Target, bacterial lactoylglutathione lyase: MASQLFLNLPVQDLQRSVGFFTALGFTFNPDFTDENATCMVVNENAYVMLLVEAYFKTFTTKEVAGTSGSAEAIIAYSVDSREAVDQAVQTALANGGSASQDAQDYGFMYNHSFQDPDGHLWEVFWMDPAGPPAGSPSGEDPAGPQS

Starting design, a 94-residue minibinder: SRELEKRKLAVEAAMGYSFRLYMRAGEKIYEKLMAEGGSAAVERSFRRFRRAMYAETRESFKAVRAASGGVERILASYLRNLASIYREFLRSLQ

Backbone model:
């Protein structure tokens, strides 16, 4: 049986976060949704539980980590095209997110990043199902590292 | 079958993401050394690293696509090879 991943993420404003991730195209499981929490569906084996900070704190004696000037995790998910990568970042910036790192283009793989409204670090990427082009000698990759 | 195809997709995603992690690690080291003055030797070492990373990834994607099973073993071998390529890059900088 394949393992399932549930990432529990503290948020300051649940409706703000739901609006943000809805704009990015995510959906939510209503069976796990109330005023304290919701379950964002990434796929059938991966979920992000968005928990208001007060509710999150009921599960630990530790302080909730700040996102101003520090980070603990980067959350990465894949999308179906290069265009979808750029669209996700543009949508994030338009809906209360902020910039993170520049895009990285390895040819068969294209990655970009943003921060959500709570300052959590996100990456979105596309990978060509065909992988790197066949038949190229060494040194002929389409994007290579940039200086 | 549908189960094999799902496993291939999962392996390919893991290979791609692992490639990205090692490439970023190598790029950060390279950028730092070049900002500190660099050298032709550092440039050669990084080109060798990059070439090996792409070649291994290309061959492993081909192997997964052609496989009729055993794709998780291909992934395990790939991950060992990426780690080896990265360690060789680090050694070449000493």
């Amino acid at each position: 049986m394949a393992s399932q991943l549930f990432l529990n993420l503290p948020v300051q404003d649940l409706q703000r976060s739901v609006g943000f991730f809805t704009a990015l195209g995510f959906t939510f499981n209503p069976d796990f949704t109330d005023e304290n929490a919701t379950c964002m569906v990434v796929n059938e084996n991966a979920y992000v539980m968005l928990l208001v900070e007060a509710y999150f704190k009921t599960f630990t004696t530790k302080e909730v980590a700040g996102t101003s000037g520090s980070a603990e995790a980067i959350i990465a998910y894949s999308v179906d095209s290069r265009e979808a990568v750029d669209q996700a970042v543009q949508t994030a910036l338009a809906n209360g997110g902020s910039a993170s790192q520049d895009a990285q283009d390895y040819g068969f793989m294209y990655n970009h990043s943003f921060q959500d409204p709570d300052g959590h670090l996100w990456e979105v990427f596309w990978m060509d199902p065909a992988g790197p082009p066949a038949g190229s000698p060494s040194g002929e990759d389409p994007a290579g590292p940039q200086s | 079958s549908r189960e094999l195809e799902k496993r291939k997709l999962a392996v390919e995603a893991a290979m791609g993401y692992s490639f990205r992690l090692y490439m970023r690690a190598g790029e950060k080291i390279y950028e730092k050394l070049m900002a500190e003055g660099g050298s032709a030797a550092v440039e050669r070492s990084f080109r060798r690293f990059r070439r090996a990373m792409y070649a291994e990834t290309r061959e492993s994607f081909k192997a997964v696509r052609a496989a009729s099973g055993g794709v998780e073993r291909i992934l395990a071998s790939y991950l060992r090879n990426l780690a080896s390529i990265y360690r060789e890059f680090l050694r070449s900088l000493q």

The site combined a strand surface, including target A76, M109, N111, E123, F125 and M127, with a loop carrying Q104, Y106 and F108 and a proline-rich tail running on from P129. Binder helix 1 lay against the strands and loop through Y17, F19, R20, M23, R24 and E27. Helix 2 mainly met the loop and tail, through residues including Y54, T57, R58, F61 and R65. All structures and binding effects described here were computed, and none was measured.

The first variant combined R51E and F61R in helix 2 and was a poorer predicted binder than the start. Binder R51 had rested against target S138, while F61 had sat among target F108, M127, G131 and P132. The variant could not be placed reliably on the target, so its contacts were unknown. Putting a charge into the nonpolar surroundings of F61 was a plausible cause, although the two substitutions were not separated. The start remained the working design.

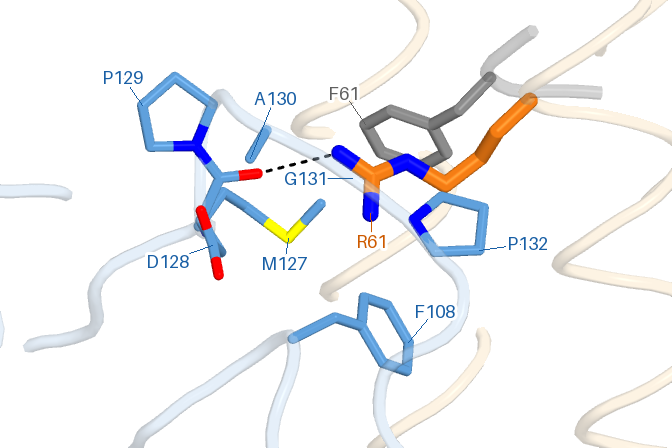
Binder F61R beside target F108, M127, G131 and P132, with the old side chain in gray, the new one in orange and target residues in blue. Dashes in these pictures mark polar contacts in a single prediction; a bond that most other predictions lack is treated as absent in the text.

T57I, also in helix 2, was predicted to be tolerated, with no clear gain. Isoleucine touched target F108 and P132 just as threonine had, while binder F61 lost its contact with F108. Both side chains are beta-branched, and the result suggested that the threonine hydroxyl contributed little here. The working design kept T57.

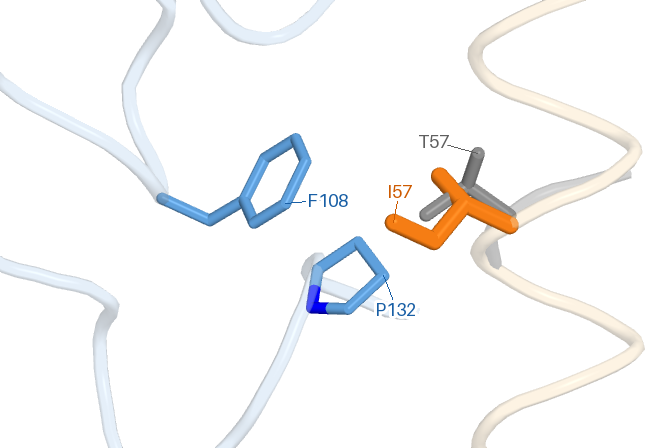
Binder T57I with target F108 and P132.

Y54F was expected to leave affinity about where it was. The binder tyrosine had formed a hydrogen bond from helix 2 to the backbone of target Y106. Phenylalanine gave up that bond and laid its ring against target Y106, F108, P132 and P137. Aromatic packing may have made up for the missing hydroxyl. The substitution was not carried forward.

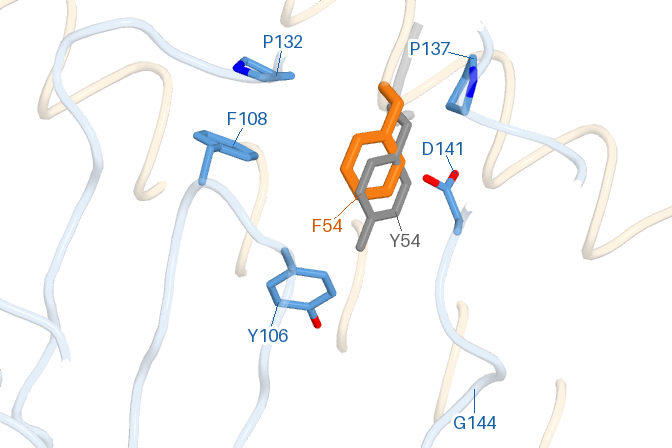
Binder Y54F among target Y106, F108, P132 and P137.

Together, E12Q in helix 1 and R58A in helix 2 were strongly favored by the calculation. Binder residue 12 only grazed target M127 and P129, before and after. R58 had lain against target P132 and A134, and alanine retained just the P132 contact. Nearby, binder Y54 gained contact with target P132 and binder F61 shifted from P132 to P129, while binder R24 lost its hydrogen bond to target Q104.

Each substitution removed a charge beside a largely nonpolar patch, and the smaller alanine may also have let the tail settle against helix 2. Neither could be credited alone. This variant became the working design.

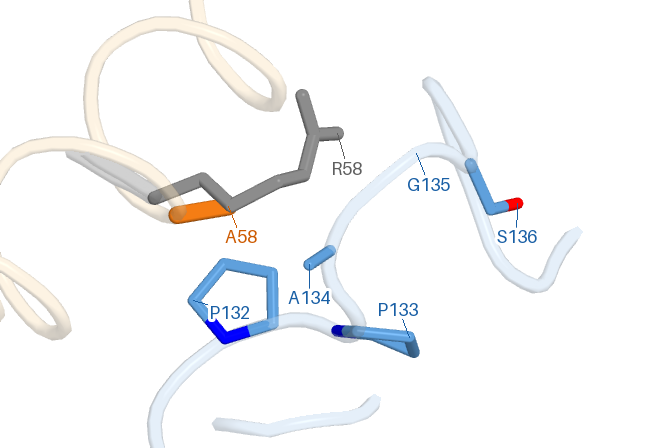
Binder R58A next to the target segment from P132 to S136.

R65E was expected to reduce affinity. In the working design, this helix 2 arginine donated a hydrogen bond to the backbone of target A130, whereas glutamate made no lasting contact. A carboxylate cannot donate to a backbone carbonyl, and it may also have been repelled by the acidic tail. R65 was retained.

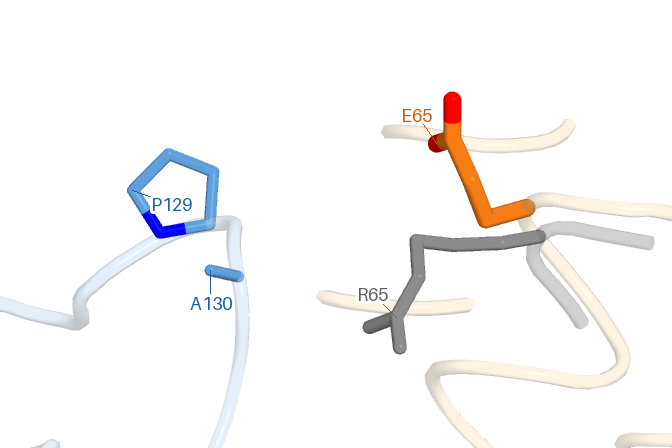
Binder R65E near target P129 and A130.

The calculation favored G16A in helix 1. Glycine had scarcely reached target M109 and M127, and the added methyl group packed against both. Earlier in the helix, binder L9 gained contact with target P129, and binder Q12 with target M127 and P129. Alanine probably filled a small hydrophobic gap, and its greater helix propensity may have steadied this stretch. G16A joined E12Q and R58A in the working design.

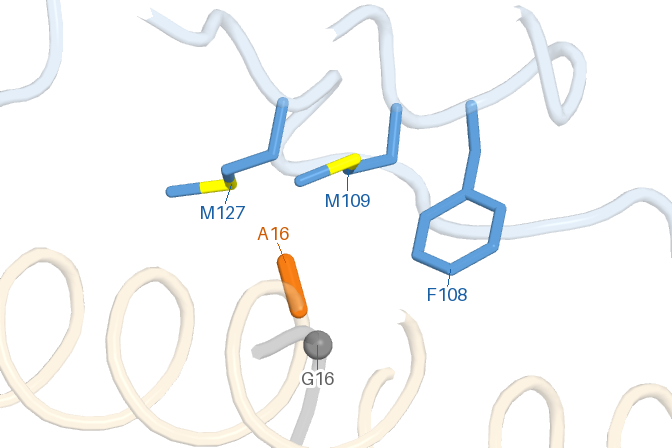
Binder G16A facing target F108, M109 and M127.

M23Q, farther along helix 1, was predicted to be damaging. Glutamine still touched target Y106, as methionine had, but binder E27 no longer packed against that ring. A polar amide was probably a poorer partner for the aromatic surface than the flexible, nonpolar methionine side chain. The working design was unchanged.

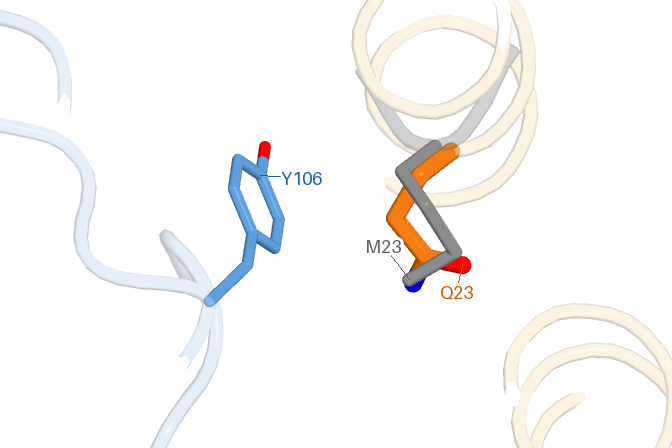
Binder M23Q beside target Y106.

With R50K in helix 2, predicted binding stayed much the same. Arginine had leaned on target P142, while lysine only brushed target G139. Either this contact far along the tail mattered little, or keeping the positive charge was enough. The substitution was not adopted.

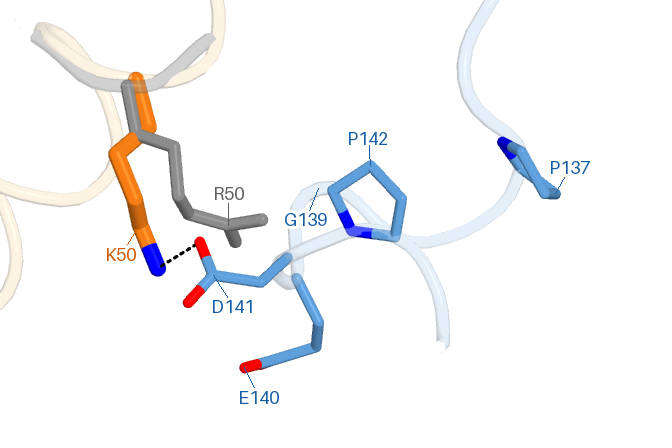
Binder R50K near target G139, E140, D141 and P142.

The pairing of M23K and A58L was expected to hurt badly. Binder K23 kept contact with target Y106 and formed a salt bridge with target D141. L58 reached target A134 as well as P132, and binder R50 gained a hydrogen bond to the backbone of target G139. However, target Y106 lost its hydrogen bond and packing with binder E27, along with its backbone hydrogen bond to binder Y54.

The added tail contacts apparently could not offset a loosened hold on Y106. A cost from lysine would agree with M23Q, but renewed bulk at position 58 could also have contributed. Neither substitution was kept.

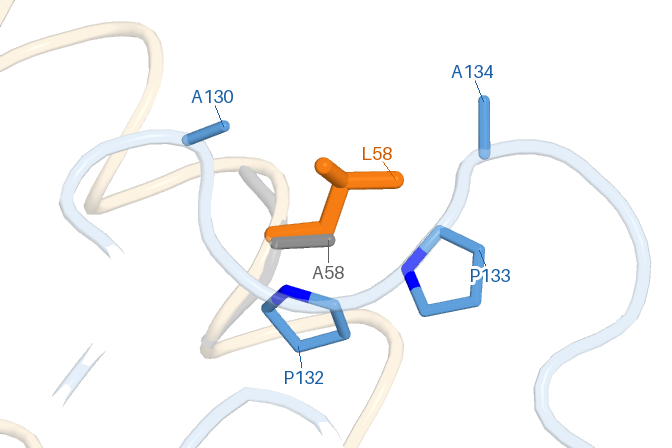
Binder A58L with target A130, P132, P133 and A134.

A variant carrying A13M and Y54V was a far poorer predicted binder than the working design. On helix 1, A13 had touched target F125, and methionine extended to target S78 and M127 as well. On helix 2, valine kept only the contact with target P132, losing the tyrosine's backbone hydrogen bond to Y106 and its packing against Y106, F108 and P137. Since phenylalanine had been tolerated at position 54, loss of the ring was a likely cause, although crowding by M13 could not be excluded. Both substitutions were dropped.

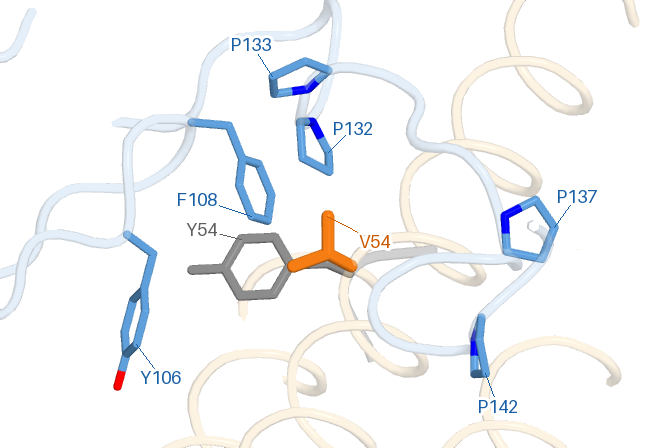
Binder Y54V among target Y106, F108, P132 and P137.

K6N, near the start of helix 1, was neutral in the calculation. Lysine had made only glancing contact with target E44, and asparagine had no consistent partner, as suited a position at the edge of the interface. K6 stayed in the working design.

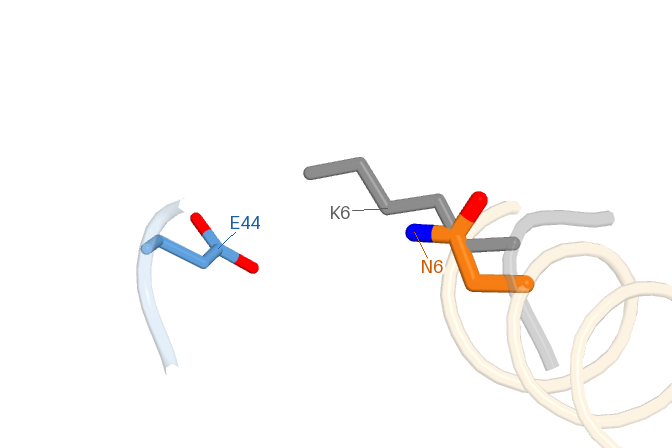
Binder K6N near target E44.

F19L was expected to reduce affinity sharply. From helix 1, phenylalanine had contacted both target Y106 and F108, but leucine reached only F108. Binder M23 and E27 also lost their packing against Y106, and the hydrogen bond from E27 went with it. The ring seemed to hold Y106 where these neighbors could engage it, a role that a smaller aliphatic side chain did not fill. F19 was retained.

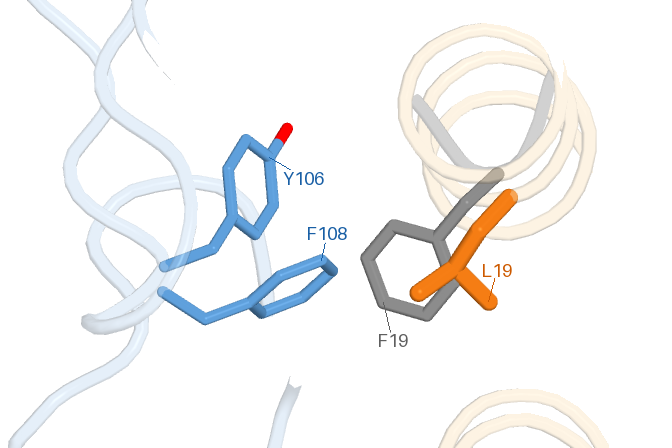
Binder F19L against target Y106 and F108.

R65N was predicted to be tolerated, without an advantage. Arginine had packed against target A130 and bonded to its backbone, while asparagine formed a hydrogen bond to the backbone of neighboring P129. Set beside R65E, this suggested that the position did not need a positive charge but was ill suited to a negative one. The working design kept arginine.

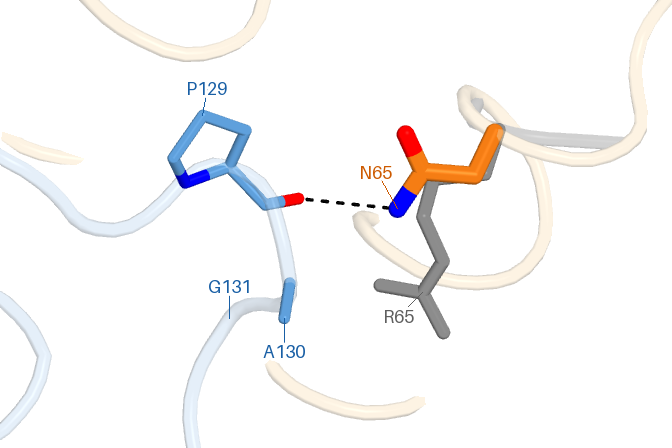
Binder R65N alongside target P129, A130 and G131.

R51H made no appreciable difference to predicted affinity and was not carried forward. In this background, neither arginine nor histidine at this helix 2 position held a persistent contact with the target. That was consistent with F61R having caused the loss in the first variant, though histidine did not test the effect of a negative charge.

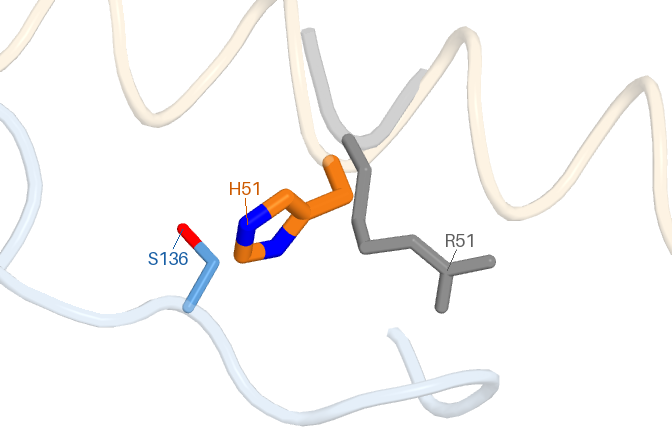
Binder R51H near target S136.

R20Y in helix 1 was expected to enhance affinity. Arginine had formed a salt bridge with target E123 and a hydrogen bond to Q104, while resting against Y106 and M109. Tyrosine packed against target Q104, Y106, M109, N111 and E123, and formed hydrogen bonds to N111 and E123. Elsewhere, binder R65 lost its contacts with target A130. The rigid ring probably filled the space between loop and strands better, while its hydroxyl satisfied polar partners without the cost of burying a charge. The substitution entered the working design.

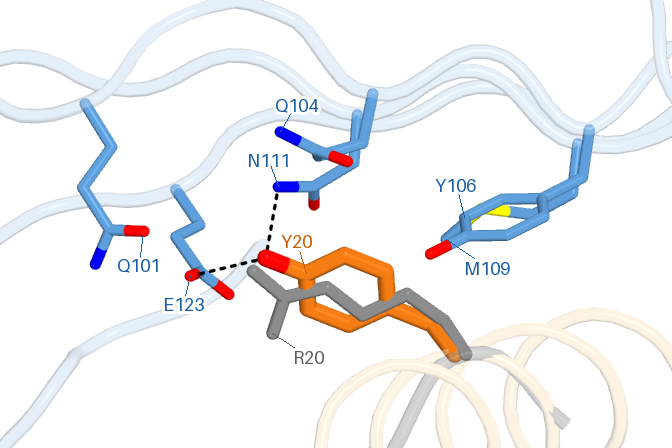
Binder R20Y surrounded by target Q104, Y106, M109, N111 and E123.

The best design overall carried E12Q, G16A, R20Y and R58A, and was a far better predicted binder than the start. Its sequence was: SRELEKRKLAVQAAMAYSFYLYMRAGEKIYEKLMAEGGSAAVERSFRRFRRAMYAETAESFKAVRAASGGVERILASYLRNLASIYREFLRSLQ

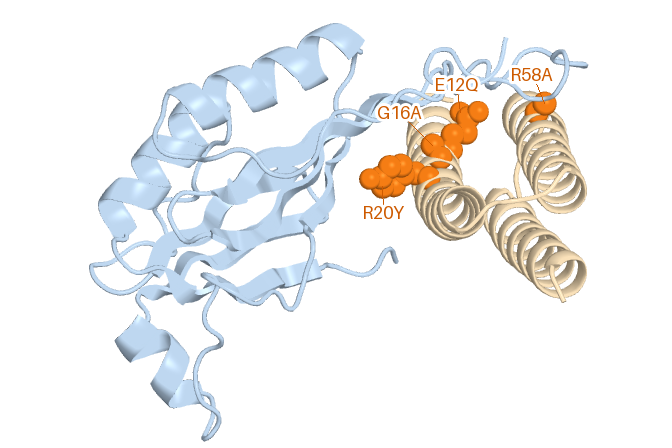
The final complex, with the target in pale blue, the binder in pale orange and the side chains that differ from the start as orange spheres.

The predictions favored a binder that enclosed target Y106 and F108 while fitting closely over the adjacent strands. On binder helix 1, that meant an aromatic F19, a nonpolar M23 and an E27 placed to hydrogen-bond with target Y106. Over the strands, they preferred alanine to glycine at binder position 16, against target M109 and M127, and tyrosine to arginine at position 20, facing target N111 and E123. Binder Y17 covered target A76 and F125 in the final model, but like R24 and E27 it was never varied.

On helix 2, the favored designs had aromatic residues at positions 54 and 61 and a small one at 58, together with a neutral residue at 12 on helix 1, although these preferences rested largely on paired substitutions. Binder positions 6, 50, 51 and 57 each accepted a replacement without benefit, as did 65 with asparagine. The calculation argued against an acidic residue at 65, a polar one at 23 and, most clearly, changes that weakened the contacts around target Y106, even when they added contacts elsewhere.